# Editing a nanobody against PTS sugar transporter subunit IIA

The target was PTS sugar transporter subunit IIA from Mammaliicoccus.

Target sequence: MKSRIKNIYPELEILDAFSIYDISESFLKSHGVDYILSTVPVEGFSVPTIEVSPFLNKDDRNKINEMINDYRERYISSFKTVGPSLKDVIPEEHIETHVKAGSRNEAIQKSVAMLVNSNHVNAQYGTDIMMHLDKFGPYMVIGPNIALLHSNFENVNVPVSMSITHFEDGIDFGHDRFDPVKVVITLATSQPQIHLNALGQLSQIIMDEDARAELMKGEKAVIRQLIKKASQSEESV

Starting nanobody, numbered sequentially along the chain: DVQLVESGGGLVQPGGSLRLSCAASESIPNPFASAWYRQGPGEQRELVAVIQILGSTYYADSVKGRFTISRDNAKNMVYLLMSNLRPEDTAVYYCNRSLGGPWGQGTQVTVSS

Modelled complex:
Amino acid sequence: MKSRIKNIYPELEILDAFSIYDISESFLKSHGVDYILSTVPVEGFSVPTIEVSPFLNKDDRNKINEMINDYRERYISSFKTVGPSLKDVIPEEHIETHVKAGSRNEAIQKSVAMLVNSNHVNAQYGTDIMMHLDKFGPYMVIGPNIALLHSNFENVNVPVSMSITHFEDGIDFGHDRFDPVKVVITLATSQPQIHLNALGQLSQIIMDEDARAELMKGEKAVIRQLIKKASQSEESV
Amino acid sequence: DVQLVESGGGLVQPGGSLRLSCAASESIPNPFASAWYRQGPGEQRELVAVIQILGSTYYADSVKGRFTISRDNAKNMVYLLMSNLRPEDTAVYYCNRSLGGPWGQGTQVTVSS
């Protein structure tokens, strides 16, 4: 069960599999345990327990998905909120869909161009990103079919800005697992930490497999709704 | 402001191992890339290892197979386990967890026979 969970949910950190007799409150605290997944009823611990079958059927996967969403919401709410929300940093003119590009460098240039046209970055910003990828490889590909581009503060003219570009055809960035890239997000920030609130909100989209699938469809209205939903924080509390 | 503090460096013989740690002074939003960089004498800072938001890892060719990046989000920590160390691994090692955040003082790793 442990390896099956890790294969389906690579974003989870699995500490270990234990007998219920081996678990104590001191262990839970010392290792920072957020949740217990169990195949038997477990009660009396300070952390939530999710009971699942060893087969991880659809109902079990729904329970795990709810646990992941709950953790994501609590993680976001624990941040020191400084700076604008995701919807504030991605204006309408920074979203383009069904864009054509024949190469990685063309895709980078087109994604950065929205920020250049708004004077949020200098043209060198895109060149710096290309140089980093040439030197270090495709490390900016962050998950299936999606890249998050960024560079240093030096060529950024505003505190924080982002763009989202959906490409009509997939583009090879050279990543052995996550190519082709269909969605490129470009982040620009001129100050340390001003982008942390927006980045936390963006993570809700990236960590949600269904939201990633919607992003890949390239419907601008849907992308704007994903951004709006992710920008809502703390209202339910 | 968030500050990053690297630790775990030291003097080690070739073939030895070290584990570097990166602590943050406050909680950081889930970073899209947590990374280790290094800077040797008279050299520019170079990327060594990355762990992405969904858990995939990337390593510079010079350290692939010898270094392992990992993280503990509950403790707000990032680690670099360095094995089979070589003299060319001698450098100041820096972590980055906020996509362009400030750089700390780093931790010195010296590999010498």

All structures and binding effects here were computed, not measured.

## 1. P31D + V50L + L54I

The short version for P31D + V50L + L54I: likely far worse binding. Originally, the binder's Val50 lay against target Tyr139 and its Leu54 against Met207 and Arg212, while Pro31 had no lasting contact. The candidate could not be placed reliably, leaving the cause unresolved.

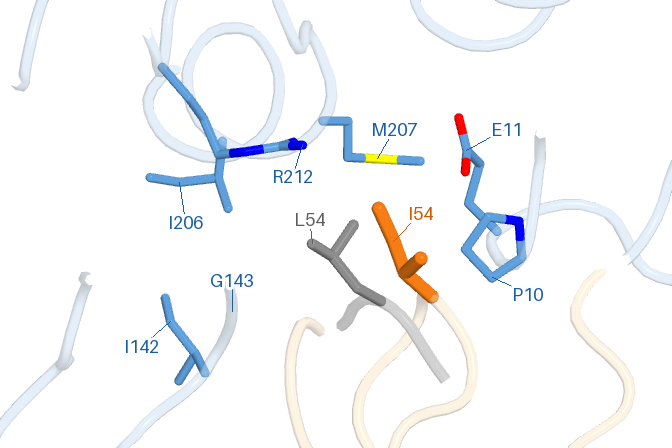
L54I overlaid on the earlier pose near target Ile206, Met207 and Arg212, with the old side chain gray, the new orange and target residues blue. Only one of the repeated predictions is pictured each time, with dashes for its possible hydrogen bonds; the description keeps to bonds found in a majority of the models.

## 2. I28M + F32W + L99R

As modeled, I28M + F32W + L99R may well bind much less tightly than the baseline. Binder Trp32 kept Phe32's mostly hydrophobic contacts, and Met28 lost only glancing ones. Arg99 abandoned target Leu148, Leu187 and Leu199 for Phe153 and Ser151's backbone as the pose shifted. A charge plausibly suited that greasy patch poorly.

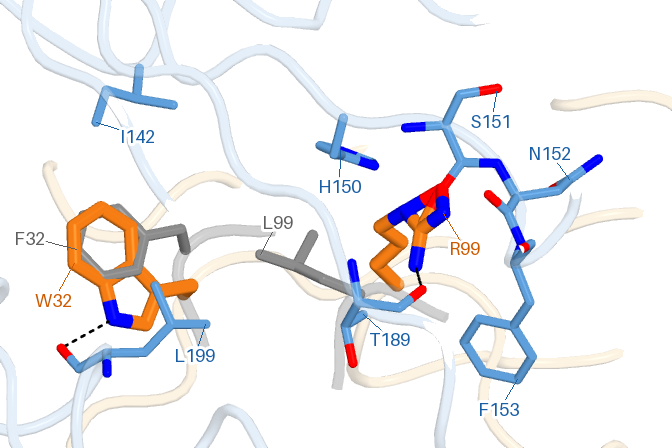
F32W and L99R with target Ile142, His150, Phe153 and Leu199.

## 3. S27W + Y58K + G100V

The S27W + Y58K + G100V candidate was predicted to bind worse. Binder Trp27 only grazed the target. Lys58 kept target Tyr139 but lost Gly137 and Pro138, while Val100 reached Phe153 and Thr189. The nanobody moved, and its Leu99 left Leu187.

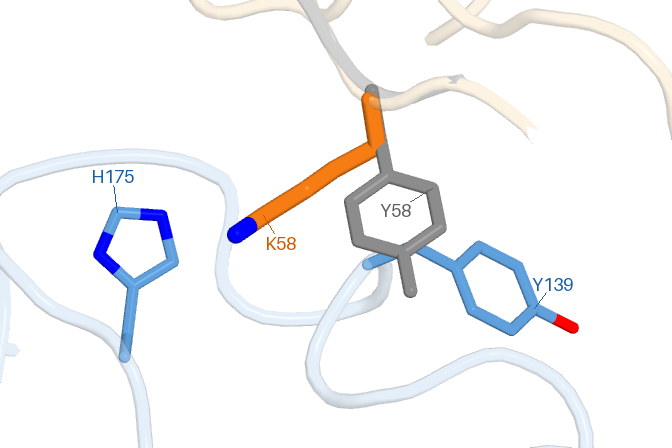
Y58K near target Tyr139 and His175, with the old binder overlaid on the new pose.

## 4. Y58N + G100I + G101P

Modeled next was Y58N + G100I + G101P, which appeared to enhance binding. Binder Asn58 traded target Gly137 and Pro138 for Phe136, which Val50 also reached. Where glycines had hardly made contact, Ile100 met Gln193 and Leu196, and Pro101 met Phe153. Added packing and a stiffer CDR3 loop may have outweighed Leu99's loss of Leu187. All three edits entered the baseline.

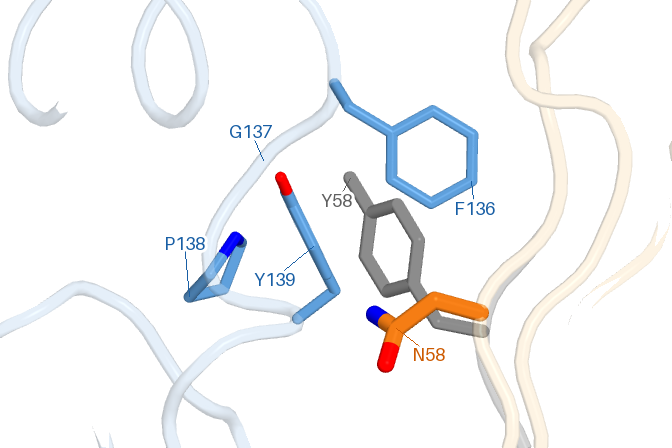
Y58N with target Phe136, Gly137, Pro138 and Tyr139.

## 5. I53L + P101S

For I53L + P101S, the forecast was little change in binding. Binder Leu53 added target Ile206 to its contacts with Ser203 and Met207. Ser101 exchanged packing on Phe153 for a backbone hydrogen bond to Gln193. Both positions seemed somewhat tolerant, but neither edit was kept.

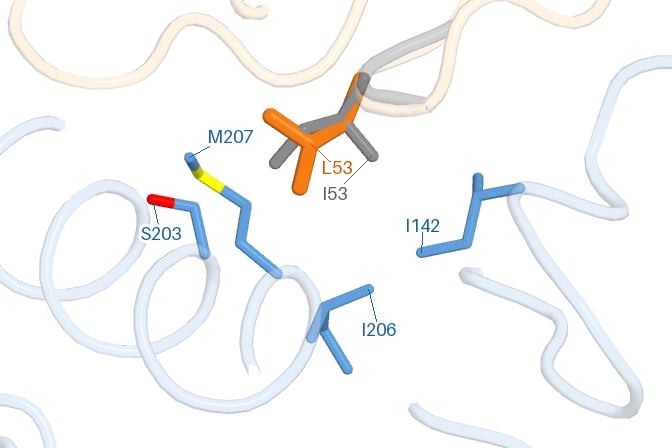
I53L with target Ser203, Ile206 and Met207.

## 6. L54V + N58D + I100F

The L54V + N58D + I100F model suggested much weaker binding than the baseline. In a shifted pose, binder Val54 left target Ile206 and Met207 for Gly143 and Phe178, and Phe100 moved toward His150 and Leu187. Asp58 formed a salt bridge with Arg177, apparently poor compensation for leaving Phe136 and Tyr139.

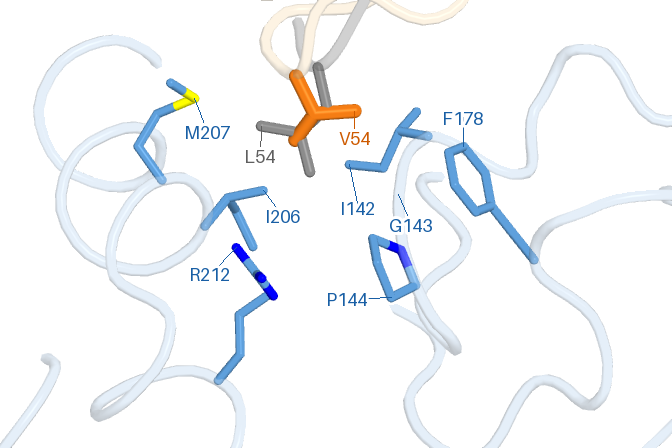
L54V with target Gly143, Phe178, Ile206 and Met207.

## 7. F32W + L54I

The F32W + L54I candidate was expected to bind far worse. Binder Trp32 hydrogen-bonded to target Leu199's backbone but lost Ile142. Ile54 left Ile206 and Met207 for Gly143, and the displaced nanobody's Val50 and Asn58 released Phe136. A larger ring or earlier side-chain branching may have spoiled the fit.

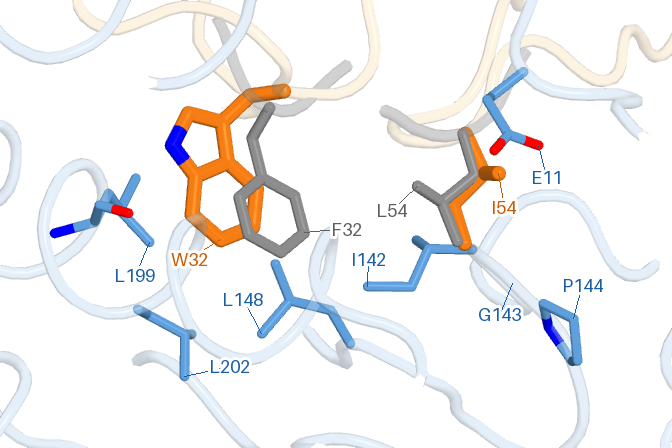
F32W and L54I near target Ile142, Gly143 and Leu199, with the old binder overlaid on the new pose.

## 8. F32I + L54G + I100G

In the model, F32I + L54G + I100G appeared to impair binding severely. Binder Ile32 retained target Ile142 and Leu148 but lost Leu199 and Ile206. Neither glycine held a lasting contact, so stripping away the hydrophobic side chains at 54 and 100 was a plausible cause.

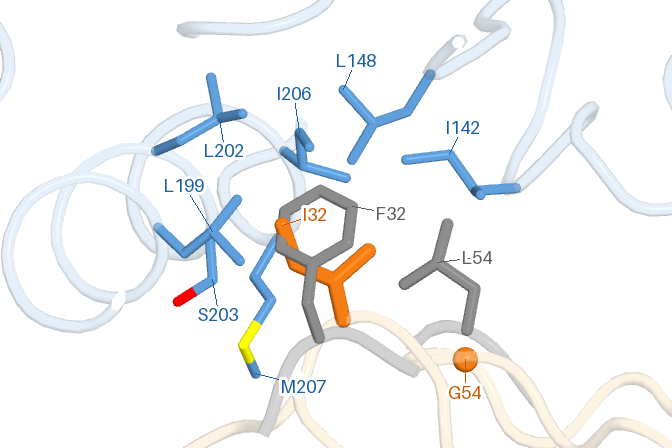
F32I and L54G with target Ile142, Leu148, Ile206 and Met207.

## 9. S56R + S98T

The verdict on S56R + S98T: likely far worse binding. Binder Thr98 added packing on target Leu196. Arg56 kept Phe178 and formed a salt bridge with Asp176, but sat near the like-charged Arg177. That repulsion may have contributed to a shift that cost binder Gln52, Ile53 and Asn58 some packing.

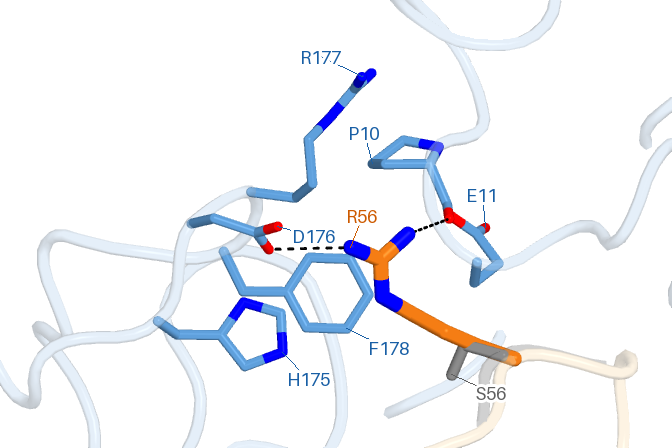
S56R near target Asp176, Arg177 and Phe178, with the old binder overlaid on the new pose.

## 10. F32L + Y59M

By prediction, F32L + Y59M may well bind less tightly than the baseline. Binder Leu32 remained among the target's leucines but lost Ile142 and Ile206. Met59 gave up Tyr59's faint contact with Phe136, which Val50 and Asn58 also left as the pose changed.

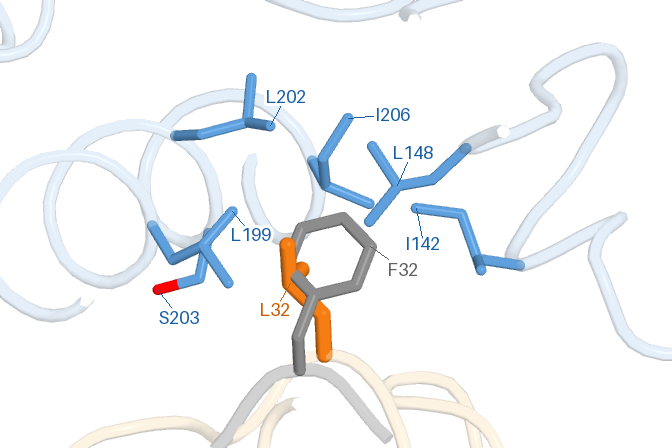
F32L near target Ile142, Leu148 and Ile206, with the old binder overlaid on the new pose.

## 11. V50Y + L99N

The V50Y + L99N candidate was computed to bind far worse. Binder Tyr50 lost target Phe136, while Asn99 left His150 to hydrogen-bond with Tyr139. The nanobody resettled, breaking hydrogen bonds from its Val2 to Gln193 and its Gln52 to Tyr139. Bulk at 50 or polarity at 99 could have been responsible.

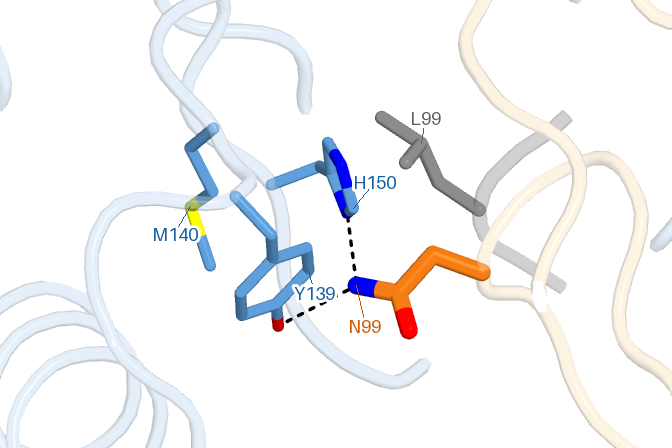
L99N near target Tyr139, Met140 and His150, with the old binder overlaid on the new pose.

## 12. N30S + F32Y + I100W

Modeling N30S + F32Y + I100W pointed to greatly impaired binding. Binder Ser30 lost target Met207, and Trp100 left Gln193 and Leu196 for the Phe153 area. In the altered pose, Tyr32 touched only Leu148 and His150, perhaps because its hydroxyl was unwelcome in Phe32's hydrophobic pocket.

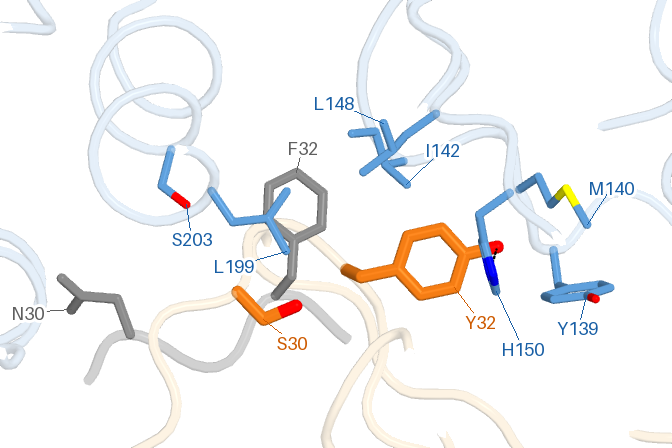
F32Y and N30S near target Leu148, His150 and Ser203, with the old binder overlaid on the new pose.

## 13. N30D + V50F + I53E

In short, N30D + V50F + I53E likely meant far worse binding. Binder Asn30 and Ile53 had both rested on target Ser203 and Met207. Placing acids together on that uncharged surface may have been costly, as may enlarging Val50, but no dependable pose emerged to check.

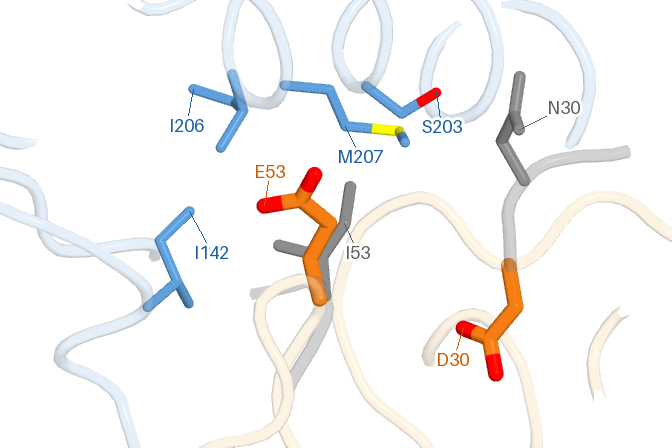
I53E and N30D overlaid on the earlier pose near target Ser203 and Met207.

## 14. E26Y + I100P

On its computed showing, E26Y + I100P may well bind more weakly than the baseline. Binder Tyr26 merely brushed target Thr81, while Pro100 lost Ile100's hold on Gln193 and Leu196. That lost packing was the likelier explanation.

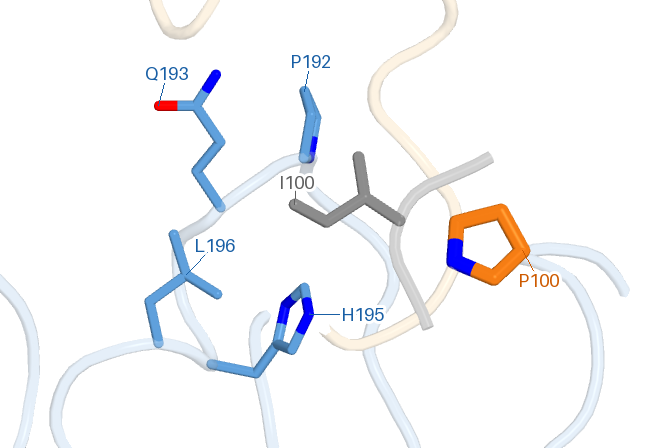
I100P with target Pro192, Gln193, His195 and Leu196.

## 15. S56Y + N58F

The S56Y + N58F candidate was predicted to bind about as well as the baseline. Binder Tyr56 spread from target Phe178 onto Gly143, Pro144 and Arg177. Phe58 gained Gly137 and Pro138, but both it and Val50 lost Phe136 as the pose moved. Gains and losses possibly canceled, and the baseline stood.

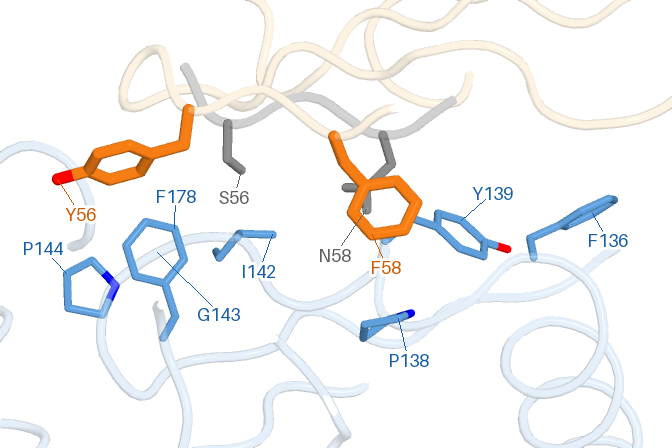
N58F and S56Y with target Phe136, Tyr139, Pro144 and Phe178.

## 16. F32I + S98N

When modeled, F32I + S98N appeared to enhance binding. Binder Ile32 covered less than Phe32, keeping target Ile142, Leu148 and Leu199. Asn98 retained the backbone hydrogen bond to His195 and added packing on Leu196. Binder Asn30 and Leu99 gained backbone hydrogen bonds to Ser203 and His195, respectively, suggesting snugger seating. Both edits joined the baseline, and neither could be credited alone.

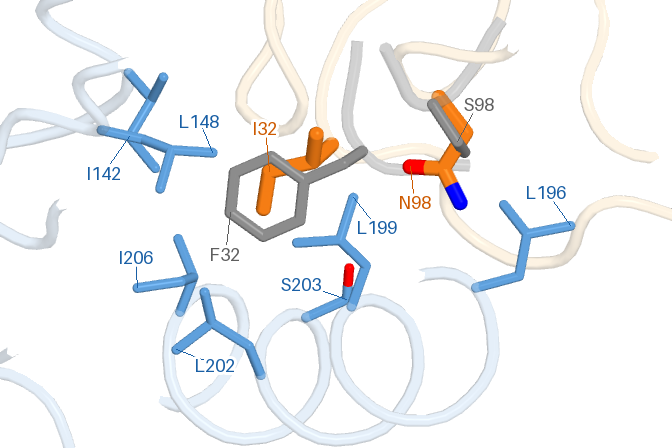
F32I and S98N with target Ile142, Leu148, Leu196 and Leu199.

## 17. N30L + I32V + V50P

The short version for N30L + I32V + V50P: likely far worse binding. Binder Leu30 lost the hydrogen bond to target Ser203, and Pro50 lost Phe136. Val32, perhaps too short, no longer reached Ile142 or Leu148 in the shifted pose.

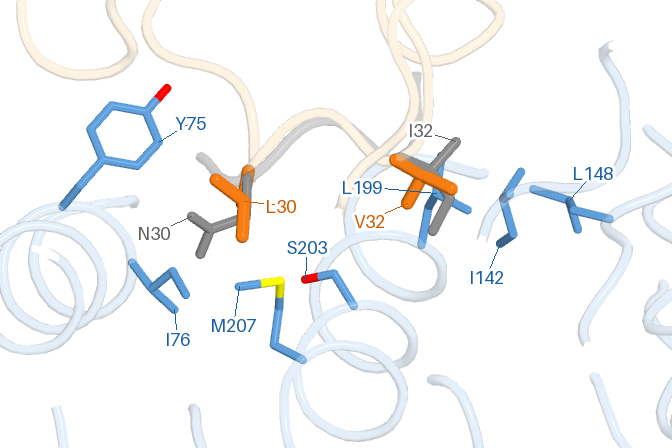
I32V and N30L near target Ile142, Leu148 and Ser203, with the old binder overlaid on the new pose.

## What this target wants

Candidate 16 was the best overall. Carrying F32I + Y58N + S98N + G100I + G101P, it had a confidently modeled interface and far better predicted binding than the start.

Final sequence: DVQLVESGGGLVQPGGSLRLSCAASESIPNPIASAWYRQGPGEQRELVAVIQILGSTNYADSVKGRFTISRDNAKNMVYLLMSNLRPEDTAVYYCNRNLIPPWGQGTQVTVSS

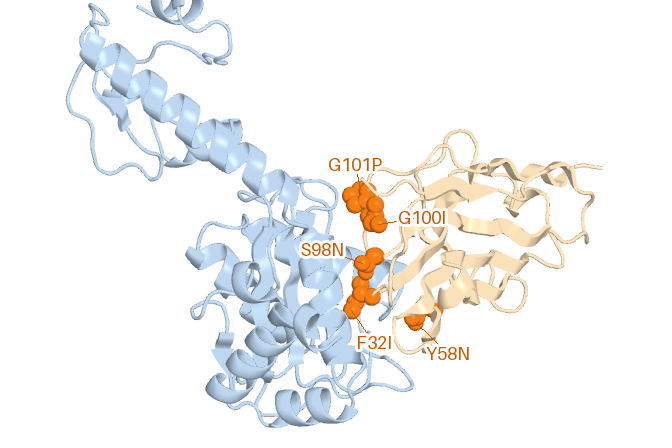
The final complex, with the target pale blue, the binder pale orange and side chains that differ from the start as orange spheres.

The predictions favored well-fitted hydrophobic side chains at the binder's core contacts: Ile32 against target Ile142, Leu148 and Leu199; Leu54 on Ile206 and Met207; Leu99 by His150 and Leu199; and Ile100 on Gln193 and Leu196. Isoleucine at 32 helped only in company with Asn98, and phenylalanine also served there.

They also favored a compact Val50, with Leu47 and Asn58, over target Phe136 and Tyr139. Hydrogen bonds linked binder Val2 to Gln193, Asn30 to Ser203, Gln52 to Tyr139, and Asn98 and Leu99 to His195. Binder positions 53, 56, 58 and 101 tolerated some uncharged alternatives.

Because edits came in groups, the warnings are inferences. The predictions disfavored new charges at the interface, even those forming salt bridges, along with tryptophan or tyrosine at 32 and every replacement tried for Val50, Leu54, Leu99 or Ile100.